The surface that this nanobody covers on its target, a nucleotidyltransferase from Bradymonadales, is a patchwork of loops and helices. One loop presents a proline and a phenylalanine, while the helices contribute methionine, leucine, arginine and histidine side chains.

Target sequence: MQVAQDQIVKKVLARQSYPMLFASVVGSHLYGFPSFDSDHDIRGAHVLPLENVVGLYNERETLELFEHMDGEKIDFVSHDVHKYFTLLLKRNTNVLEQIFSPLVHHRTAYFDELREIAGECITSNHGHAYRGFAQKIWAVFEKQRKLKPLLYVFRTLLTGMYLMETGEVEANIMRLNHRYRLPYLGDLIALKLHGSEETLMEDADMSFYEGEFRRLMRQLDDARFHSDLPEEPRGKPELHDLLVRLRLEYGG

Starting nanobody sequence: QVQLQESGGGLVQAGGSLRLSCTYSGQDFIILAMGWFRQAPGKERETVATILTRSGKTQYADAVKGRFTISRDNAKDTVYLEMNSLKPEDTAVYYCASQAVDRDFIPQINWGQGTQVTVSS

Computed backbone of the complex, before any changes:
């Protein structure tokens, strides 16, 4: 699988017109519960040349590719580094998890620098970001009753709590559950491995999972309140410097 | 990483039987699930049968229920697909797949190269 993911990522990047700072795999592969039919969610950042960002024309800052390659479903998204760094400073949880993903298949020395700076961008206010994101996914789960959103809710809450308590980004639900020991997660994960992306949850369990959702939301709030993380990012000057250097190196 | 080798494909007449085998190997992984999938020309790859390695629970596509059986022999590190009452519509390349985690719980899904099954009328 690792070699196969490398080949898929190389093919996707070969089709892009701009230099890529990095590309990593996210989604259920990162979270620890992919089904056999799971998509490959590939995320990254690219560098538009200076002429594309200072002129009179609106240049597209987001690259997307959604198609099948070699029997695998591919979902690729990349943002120009200015948008990417802005999202990082705005406490976007997805960008943070992409940067710290252990599934990086393309990296540059500038990405290694970005990862160091991103550590200085982590704040106690990320607890609010994780809380808000978990609530949005919960709303999707209430409507759809699907297993995947439910696992995403719990994974998001545990990632947020771990970040508030330790300052570290961990997105893998199995590793997280070594610490938090939620007794029902093992069964949900096994059901996801056995089923498809469209697996539905039974109505009889909804009251239990809502109780757990609300309990973990309170636990995340408590973790944020007691966090030793700074309230504001410390890495903005270094991120600004990196952005300028990237534009000037890849500028036309 | 987990390596998979399929065997047992071939040509068979409708109503006949075949047994596919998938031998798996590798170090430093725990296999959580195994499965058989198939792809007919011009169609998407579809699930045929899956088995959870710890519990032994199985799941089958509706089209094969009652005709196909997935099983596992831990002593031989092999997963089988017993195919009975074969129909021409079962003609496809059949793939074995595994889902495993490494020591850091990073999942890997690995695929075999496939074995052709052809059912003549």
């Amino acid at each position: 699988m690792q070699v196969a993911q490398d080949q898929i990522v190389k093919k996707v990047l070969a089709r892009q017109s701009y230099p890529m700072l990095f590309a990593s795999v996210v989604g259920s592969h990162l979270y620890g519960f992919p089904s056999f039919d799971s998509d490959h969610d590939i995320r990254g950042a690219h560098v538009l040349p200076l002429e594309n960002v200072v002129g009179l024309y609106n240049e597209r800052e987001t690259l997307e590719l959604f198609e099948h390659m070699d029997g695998e479903k591919i979902d690729f998204v990349s943002h120009d580094v200015h948008k990417y760094f802005t999202l990082l400073l705005k406490r976007n949880t997805n960008v943070l998890e992409q940067i710290f993903s252990p599934l990086v298949h393309h990296r540059t020395a500038y990405f290694d620098e970005l990862r160091e700076i991103a550590g200085e961008c982590i704040t106690s206010n990320h607890g609010h970001a994780y809380r808000g994101f978990a609530q949005k996914i919960w709303a999707v789960f209430e409507k759809q009753r699907k297993l995947k959103p439910l696992l995403y809710v719990f994974r998001t809450l545990l990632t947020g709590m771990y970040l508030m308590e330790t300052g570290e980004v961990e997105a893998n639900i199995m590793r997280l559950n070594h610490r938090y020991r939620l007794p029902y997660l093992g069964d949900l994960i096994a059901l996801k491995l056995h089923g498809s992306e469209e697996t539905l949850m039974e109505d009889a369990d909804m009251s239990f999972y809502e109780g757990e959702f609300r309990r973990l939301m309170r636990q995340l709030d408590d973790a944020r309140f007691h966090s030793d993380l700074p309230e504001e990012p410390r890495g903005k000057p270094e991120l600004h410097d990196l952005l300028v250097r990237l534009r000037l190196e890849y500028g036309g | 990483q987990v390596q998979l080798q399929e065997s047992g494909g071939g040509l068979v007449q409708a109503g006949g039987s075949l047994r596919l085998s998938c031998t798996y190997s590798g170090q430093d992984f725990i296999i959580l699930a195994m499965g058989w999938f198939r792809q007919a020309p011009g169609k998407e790859r579809e699930t045929v049968a899956t088995i959870l390695t710890r519990s032994g629970k199985t799941q089958y596509a509706d089209a094969v229920k009652g005709r196909f059986t997935i099983s596992r022999d831990n002593a031989k590190d092999t997963v089988y697909l017993e195919m009975n009452s074969l129909k021409p519509e079962d003609t496809a390349v059949y793939y074995c797949a595994s889902q495993a985690v490494d020591r850091d719980f990073i999942p890997q899904i690995n695929w075999g190269q496939g074995t052709q099954v052809t059912v003549s009328s």

All structures and binding effects described here are inferred by computation, not observed in experiments. Residues are numbered sequentially along each chain, without an antibody numbering scheme, and mutations are always in the binder.

At the start, the binder's Ala33, Phe37, Thr50, Ala97, Gln99 and Ile109 gather around target Phe36. CDR2 rests against target Leu193 and His194, and CDR3 extends over target Pro34, Met174 and Pro102. This design is the first running best.

## Round 1: Phe105Leu

Phe105, in the binder's CDR3, lies against target Met174, Arg175 and His178, and its backbone hydrogen-bonds to target Asn172. In terms of binding the target, Phe105Leu presumably makes the binder superior to the running best, and it is carried forward.

Leucine keeps all these contacts, and the backbone of binder Asp104 gains a hydrogen bond to target Arg175. A smaller hydrophobic side chain may let the loop settle more comfortably against the helix.

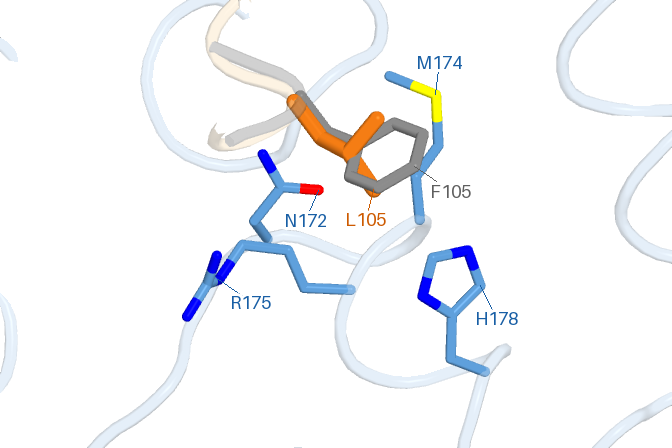
Phe105Leu, with the old side chain in gray, the new one in orange, and target Asn172, Met174, Arg175 and His178 in blue. Here and below, any dashes link polar atoms that lie close in one sampled model; some don't hold up in repeat predictions, and the text doesn't count them.

## Round 2: Gly35Pro + Pro107Ser

Gly35 in CDR1 only grazes target Phe36, while Pro107 in CDR3 sits against target Gly32 and Pro34. The computed verdict on this pair is strongly destabilizing for binding, and the running best stands.

The variant cannot be placed reliably on the target, so its contacts are unknown. Both mutations alter backbone freedom, one adding proline's constraint and the other removing it, and either could distort the binding surface.

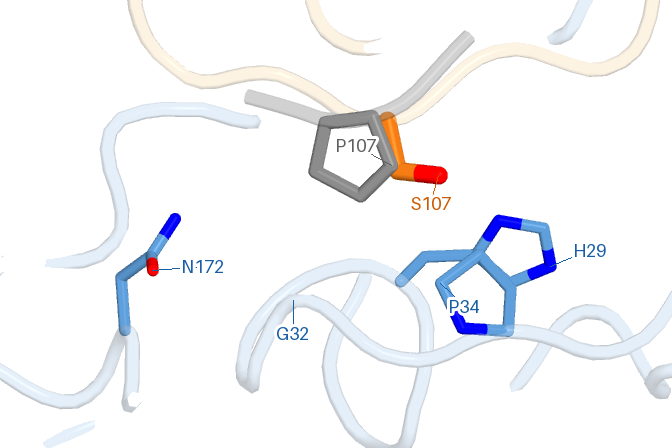
Pro107Ser, with the variant superimposed on the earlier design's pose, near target His29, Gly32, Pro34 and Asn172.

## Round 3: Gln99Leu + Leu105Gly

Gln99 in CDR3 hydrogen-bonds to the backbone of target Pro34 and Leu193 and touches target Phe36 and Leu193. Binder Leu105 covers target Met174, Arg175 and His178. Introduced into the binder, these mutations give a predicted affinity that is compromised, so neither is kept.

Binder Leu99 meets target Pro34, Phe36 and Leu193 without the hydrogen bonds, and Gly105 retains only its backbone bond to target Asn172. Lost polar bonds or lost packing could account for the decline, and this round cannot separate them.

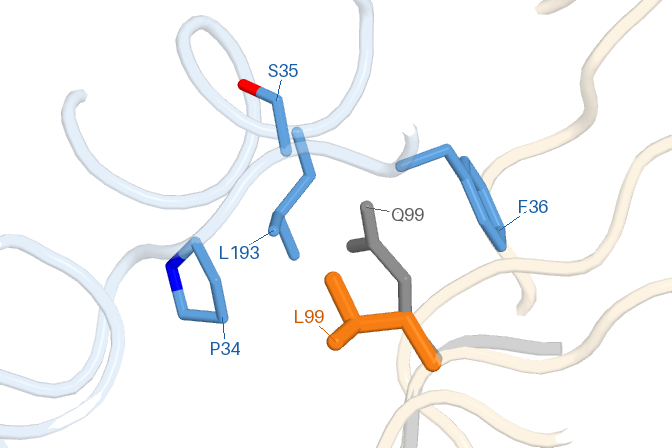
Gln99Leu among target Pro34, Ser35, Phe36 and Leu193.

## Round 4: Ile51Glu + Pro107Leu + Ile109Pro

Ile51 in CDR2 hardly reaches target His194. In CDR3, Pro107 contacts target Gly32 and Pro34, and Ile109 contacts target Pro34 and Phe36. The three mutations are predicted to make the binder far inferior to the running best and are discarded.

Binder Leu107 touches target Pro34, Met174 and Leu193, but Glu51 and Pro109 make no lasting contact with the target. Binder Gln59 also loses its backbone hydrogen bond to target His194. Taking isoleucine away from the hydrophobic target loop is a plausible cost, although the new charge and the relocated proline may also disturb the nanobody's shape.

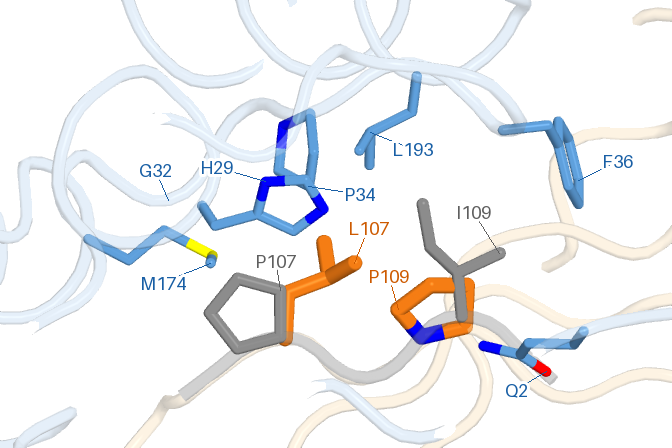
Pro107Leu + Ile109Pro, with target residues including Gly32, Pro34, Phe36, Met174 and Leu193.

## Round 5: Thr50Gln + Ala97Asn + Ile106Thr

Thr50 in CDR2 and Ala97 in CDR3 both border target Phe36, and the threonine hydrogen-bonds to target His194. Binder Ile106 leans on target Pro102. The modelled verdict is heavily destabilizing for binding, leaving the running best unchanged.

No dependable bound arrangement emerges. Larger, polar side chains may crowd the target's phenylalanine ring, and threonine offers its proline less nonpolar surface, but no single mutation can be blamed.

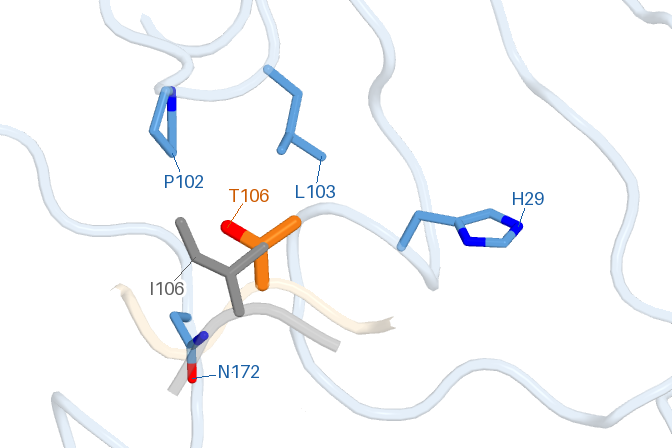
Ile106Thr, with the variant overlaid on the earlier design's pose, beside target His29, Pro102, Leu103 and Asn172.

## Round 6: Leu32Gln + Met34Leu + Lys57Ser

In CDR1, Leu32 rests on target Leu193 and Met34 brushes target Phe36. Lys57 in CDR2 makes only marginal contact with target His194. Together, the mutations give an expected affinity that is improved, and all three join the running best.

Binder Ser57 hydrogen-bonds to target His194 through both backbone and side chain, while binder Gln59 gives up its backbone bond there. The new CDR1 residues touch the target only lightly, and binder Asn110 and Trp111 gain contact with target Gln2. A short hydroxyl side chain suits a histidine partner, making serine an attractive explanation, though its effect is not isolated.

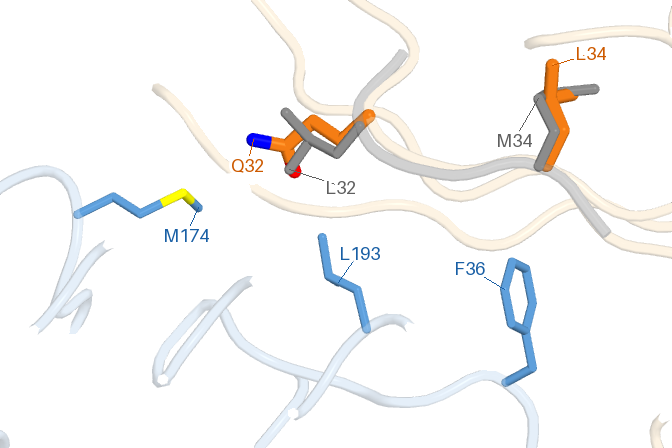
Leu32Gln + Met34Leu near target Phe36, Met174 and Leu193.

## Round 7: Leu52Asp

Leu52 in CDR2 lies across Ala190, Leu193 and His194 of a target helix. For binding the target, Leu52Asp is predicted to make the binder greatly inferior to the running best, so leucine stays.

Aspartate touches only target His194, and binder Ser57 loses its hydrogen bonds to that residue. The likely problem is a charged group beside nonpolar alanine and leucine: it provides little packing and is costly to strip of water.

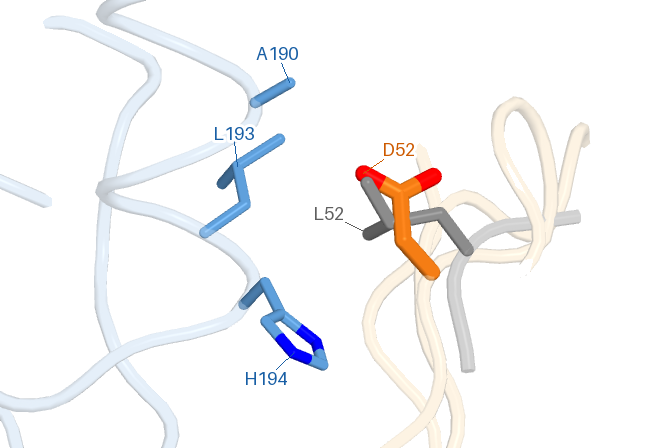
Leu52Asp facing target Ala190, Leu193 and His194.

## Round 8: Gly35Met + Val101Leu

Binder Gly35 is at the fringe of target Phe36, and Val101 in CDR3 contacts target Met174. The predicted verdict on enlarging both is severely destabilizing for binding, and the pair is dropped.

The variant's placement is too uncertain to assign contacts. As in round 2, this happens when binder Gly35 is replaced, which suggests little room there, but both variants carry a second mutation.

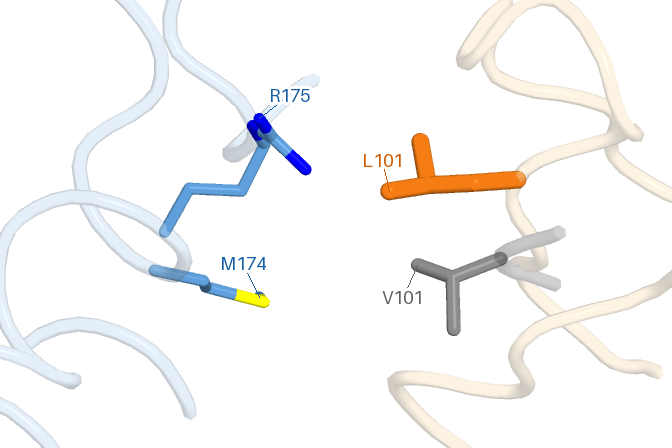
Val101Leu beside target Met174 and Arg175.

## Round 9: Leu105Gly

Binder Leu105 now lies against target Met174 and Arg175, with its backbone bonded to target Asn172. Introduced alone, Leu105Gly gives a computed affinity that is compromised, and it is not retained.

The backbone bond survives, but the side-chain packing disappears, as do the contacts of binder Asn110 and Trp111 with target Gln2. The helix appears to need a hydrophobic partner, and glycine may also loosen CDR3. This mutation could therefore explain round 3 without any harm from Gln99Leu.

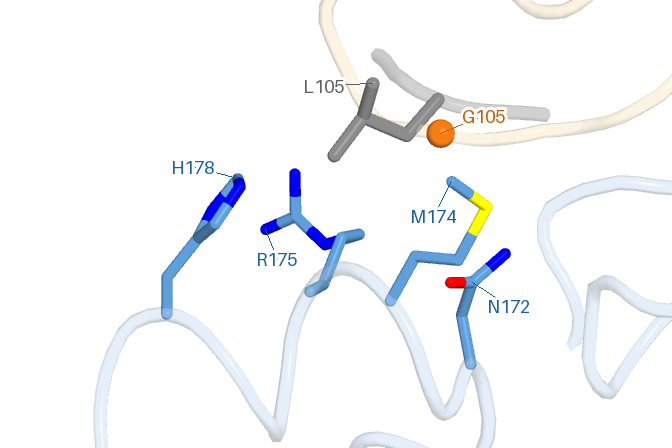
Leu105Gly with target Asn172, Met174, Arg175 and His178.

## Round 10: Gln99Ile + Asp104Asn

Binder Gln99 hydrogen-bonds to the backbone of target Pro34 and contacts target Phe36 and Leu193. Further along CDR3, the backbone of Asp104 bonds to target Arg175. In predicted binding, this pair makes the binder superior to the running best, and both mutations are adopted.

Binder Ile99 trades the hydrogen bond for packing across target Pro34, Ser35, Phe36 and Leu193, and binder Ile109 gains contact with target His29. Binder Asn104 preserves the backbone bond. Isoleucine plausibly suits these largely nonpolar surroundings, although removing aspartate's charge may contribute too.

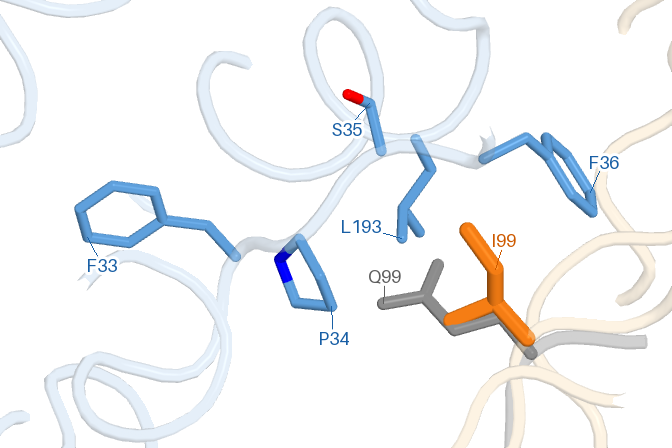
Gln99Ile among target Phe33, Pro34, Ser35, Phe36 and Leu193.

## Round 11: Gln32His + Pro107Ile

In the running best, Gln32 rests on target Leu193, and Pro107 nestles against target His29, Gly32 and Pro34. The computed verdict on replacing both is strongly destabilizing for binding, so neither mutation goes forward.

Binder His32 scarcely meets target Leu193, while Ile107 exchanges target His29 for target Met174. Binder Ile99 and Ile106 lose contact with target Pro34 and Pro102, respectively. These losses suggest that proline helps position the rest of CDR3, though the histidine may share responsibility.

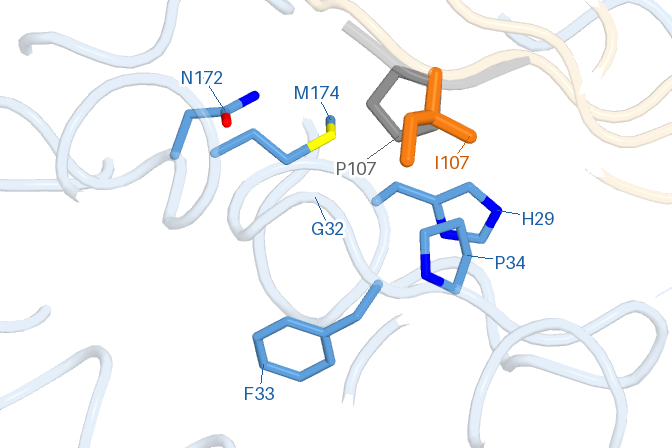
Pro107Ile with target residues including His29, Gly32, Pro34 and Met174.

## Round 12: Leu105Ile

Binder Leu105, still against target Met174 and Arg175 and bonded to target Asn172, is exchanged for its isomer. Leu105Ile is expected to make the binder inferior to the running best, and leucine remains.

Isoleucine has the same partners, so the local contacts do not explain the decline. Elsewhere, binder Gln32 loses contact with target Leu193. Branching closer to the backbone may fit this loop less well.

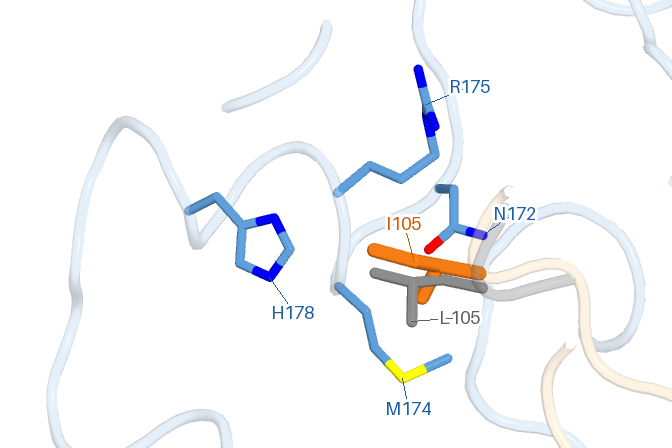
Leu105Ile against target Asn172, Met174, Arg175 and His178.

## Round 13: Pro107Trp

Binder Pro107 contacts target His29, Gly32 and Pro34. Introduced into the binder by itself, Pro107Trp gives a modelled affinity that is compromised, and the running best holds.

Tryptophan hydrogen-bonds to the backbone of target Gly32 and reaches target Met174 and Leu193, but leaves target His29. Meanwhile, binder Gln32, Val101 and Ile106 lose their respective contacts with target Leu193, Met174 and Pro102. The bulky ring seems to gain its contacts at the expense of other residues, consistent with compact proline supporting the loop's fit.

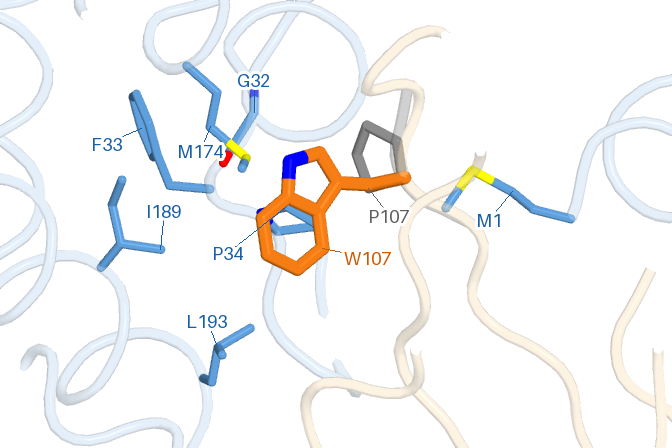
Pro107Trp with target residues including Gly32, Pro34, Met174 and Leu193.

## Round 14: Ile106Leu

Ile106 in CDR3 leans on Pro102 in a target loop. The predicted verdict on Ile106Leu is roughly neutral for binding, and the running best keeps isoleucine.

Leucine maintains that contact. Binder Trp111 gains a backbone hydrogen bond to target Gln2, whereas binder Asn104 loses its bond to target Arg175 and binder Gln32 slips off target Leu193. This position apparently accepts either hydrophobic shape.

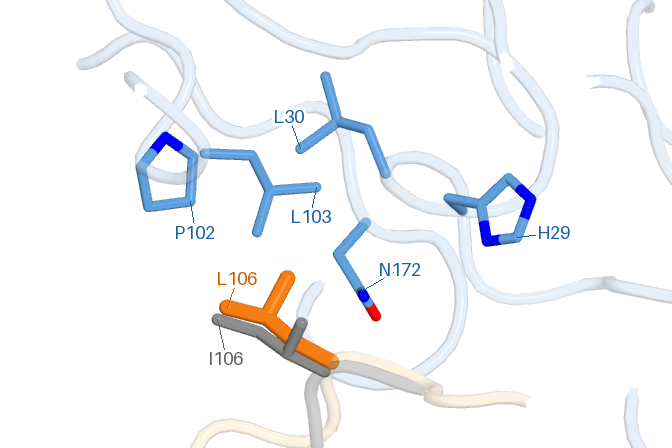
Ile106Leu near target His29, Leu30, Pro102, Leu103 and Asn172.

## What the target favors

The best design overall comes from round 10 and carries Leu32Gln + Met34Leu + Lys57Ser + Gln99Ile + Asp104Asn + Phe105Leu. It is predicted to bind far better than the starting nanobody, with a confidently modelled interface.

Final sequence: QVQLQESGGGLVQAGGSLRLSCTYSGQDFIIQALGWFRQAPGKERETVATILTRSGSTQYADAVKGRFTISRDNAKDTVYLEMNSLKPEDTAVYYCASIAVDRNLIPQINWGQGTQVTVSS

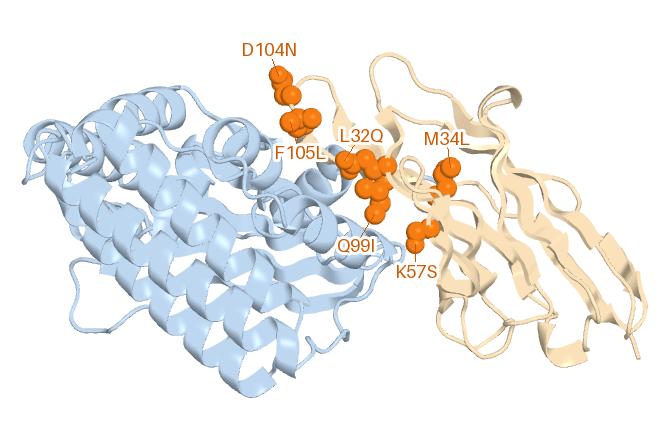
The whole final complex, with the target in pale blue, the binder in pale orange, and side chains that differ from the start as orange spheres.

The predictions favor a largely nonpolar enclosure for target Phe36, formed by binder Ala33, Phe37, Thr50, Ala97, Ile99, Ile109 and Trp111. On the target helices, they favor binder Leu52 against target Ala190 and Leu193, and binder Leu105 against target Met174 and Arg175, where leucine outperforms phenylalanine, isoleucine and glycine. Proline is preferred at binder position 107, while either isoleucine or leucine serves at 106.

Hydrogen bonds complete the modelled interface, from binder Thr50 and Ser57 to target His194 and from the CDR3 backbone to target Asn172 and Arg175. Binder Ser57 and Ile99 are supported only as parts of combinations.

The predictions argue most directly against aspartate at binder position 52, removing the side chain at 105, and a bulky ring at 107. With less certainty, because those mutations come in groups, they also discourage replacing binder Gly35 or Ile109, charging position 51, and placing larger polar side chains around target Phe36.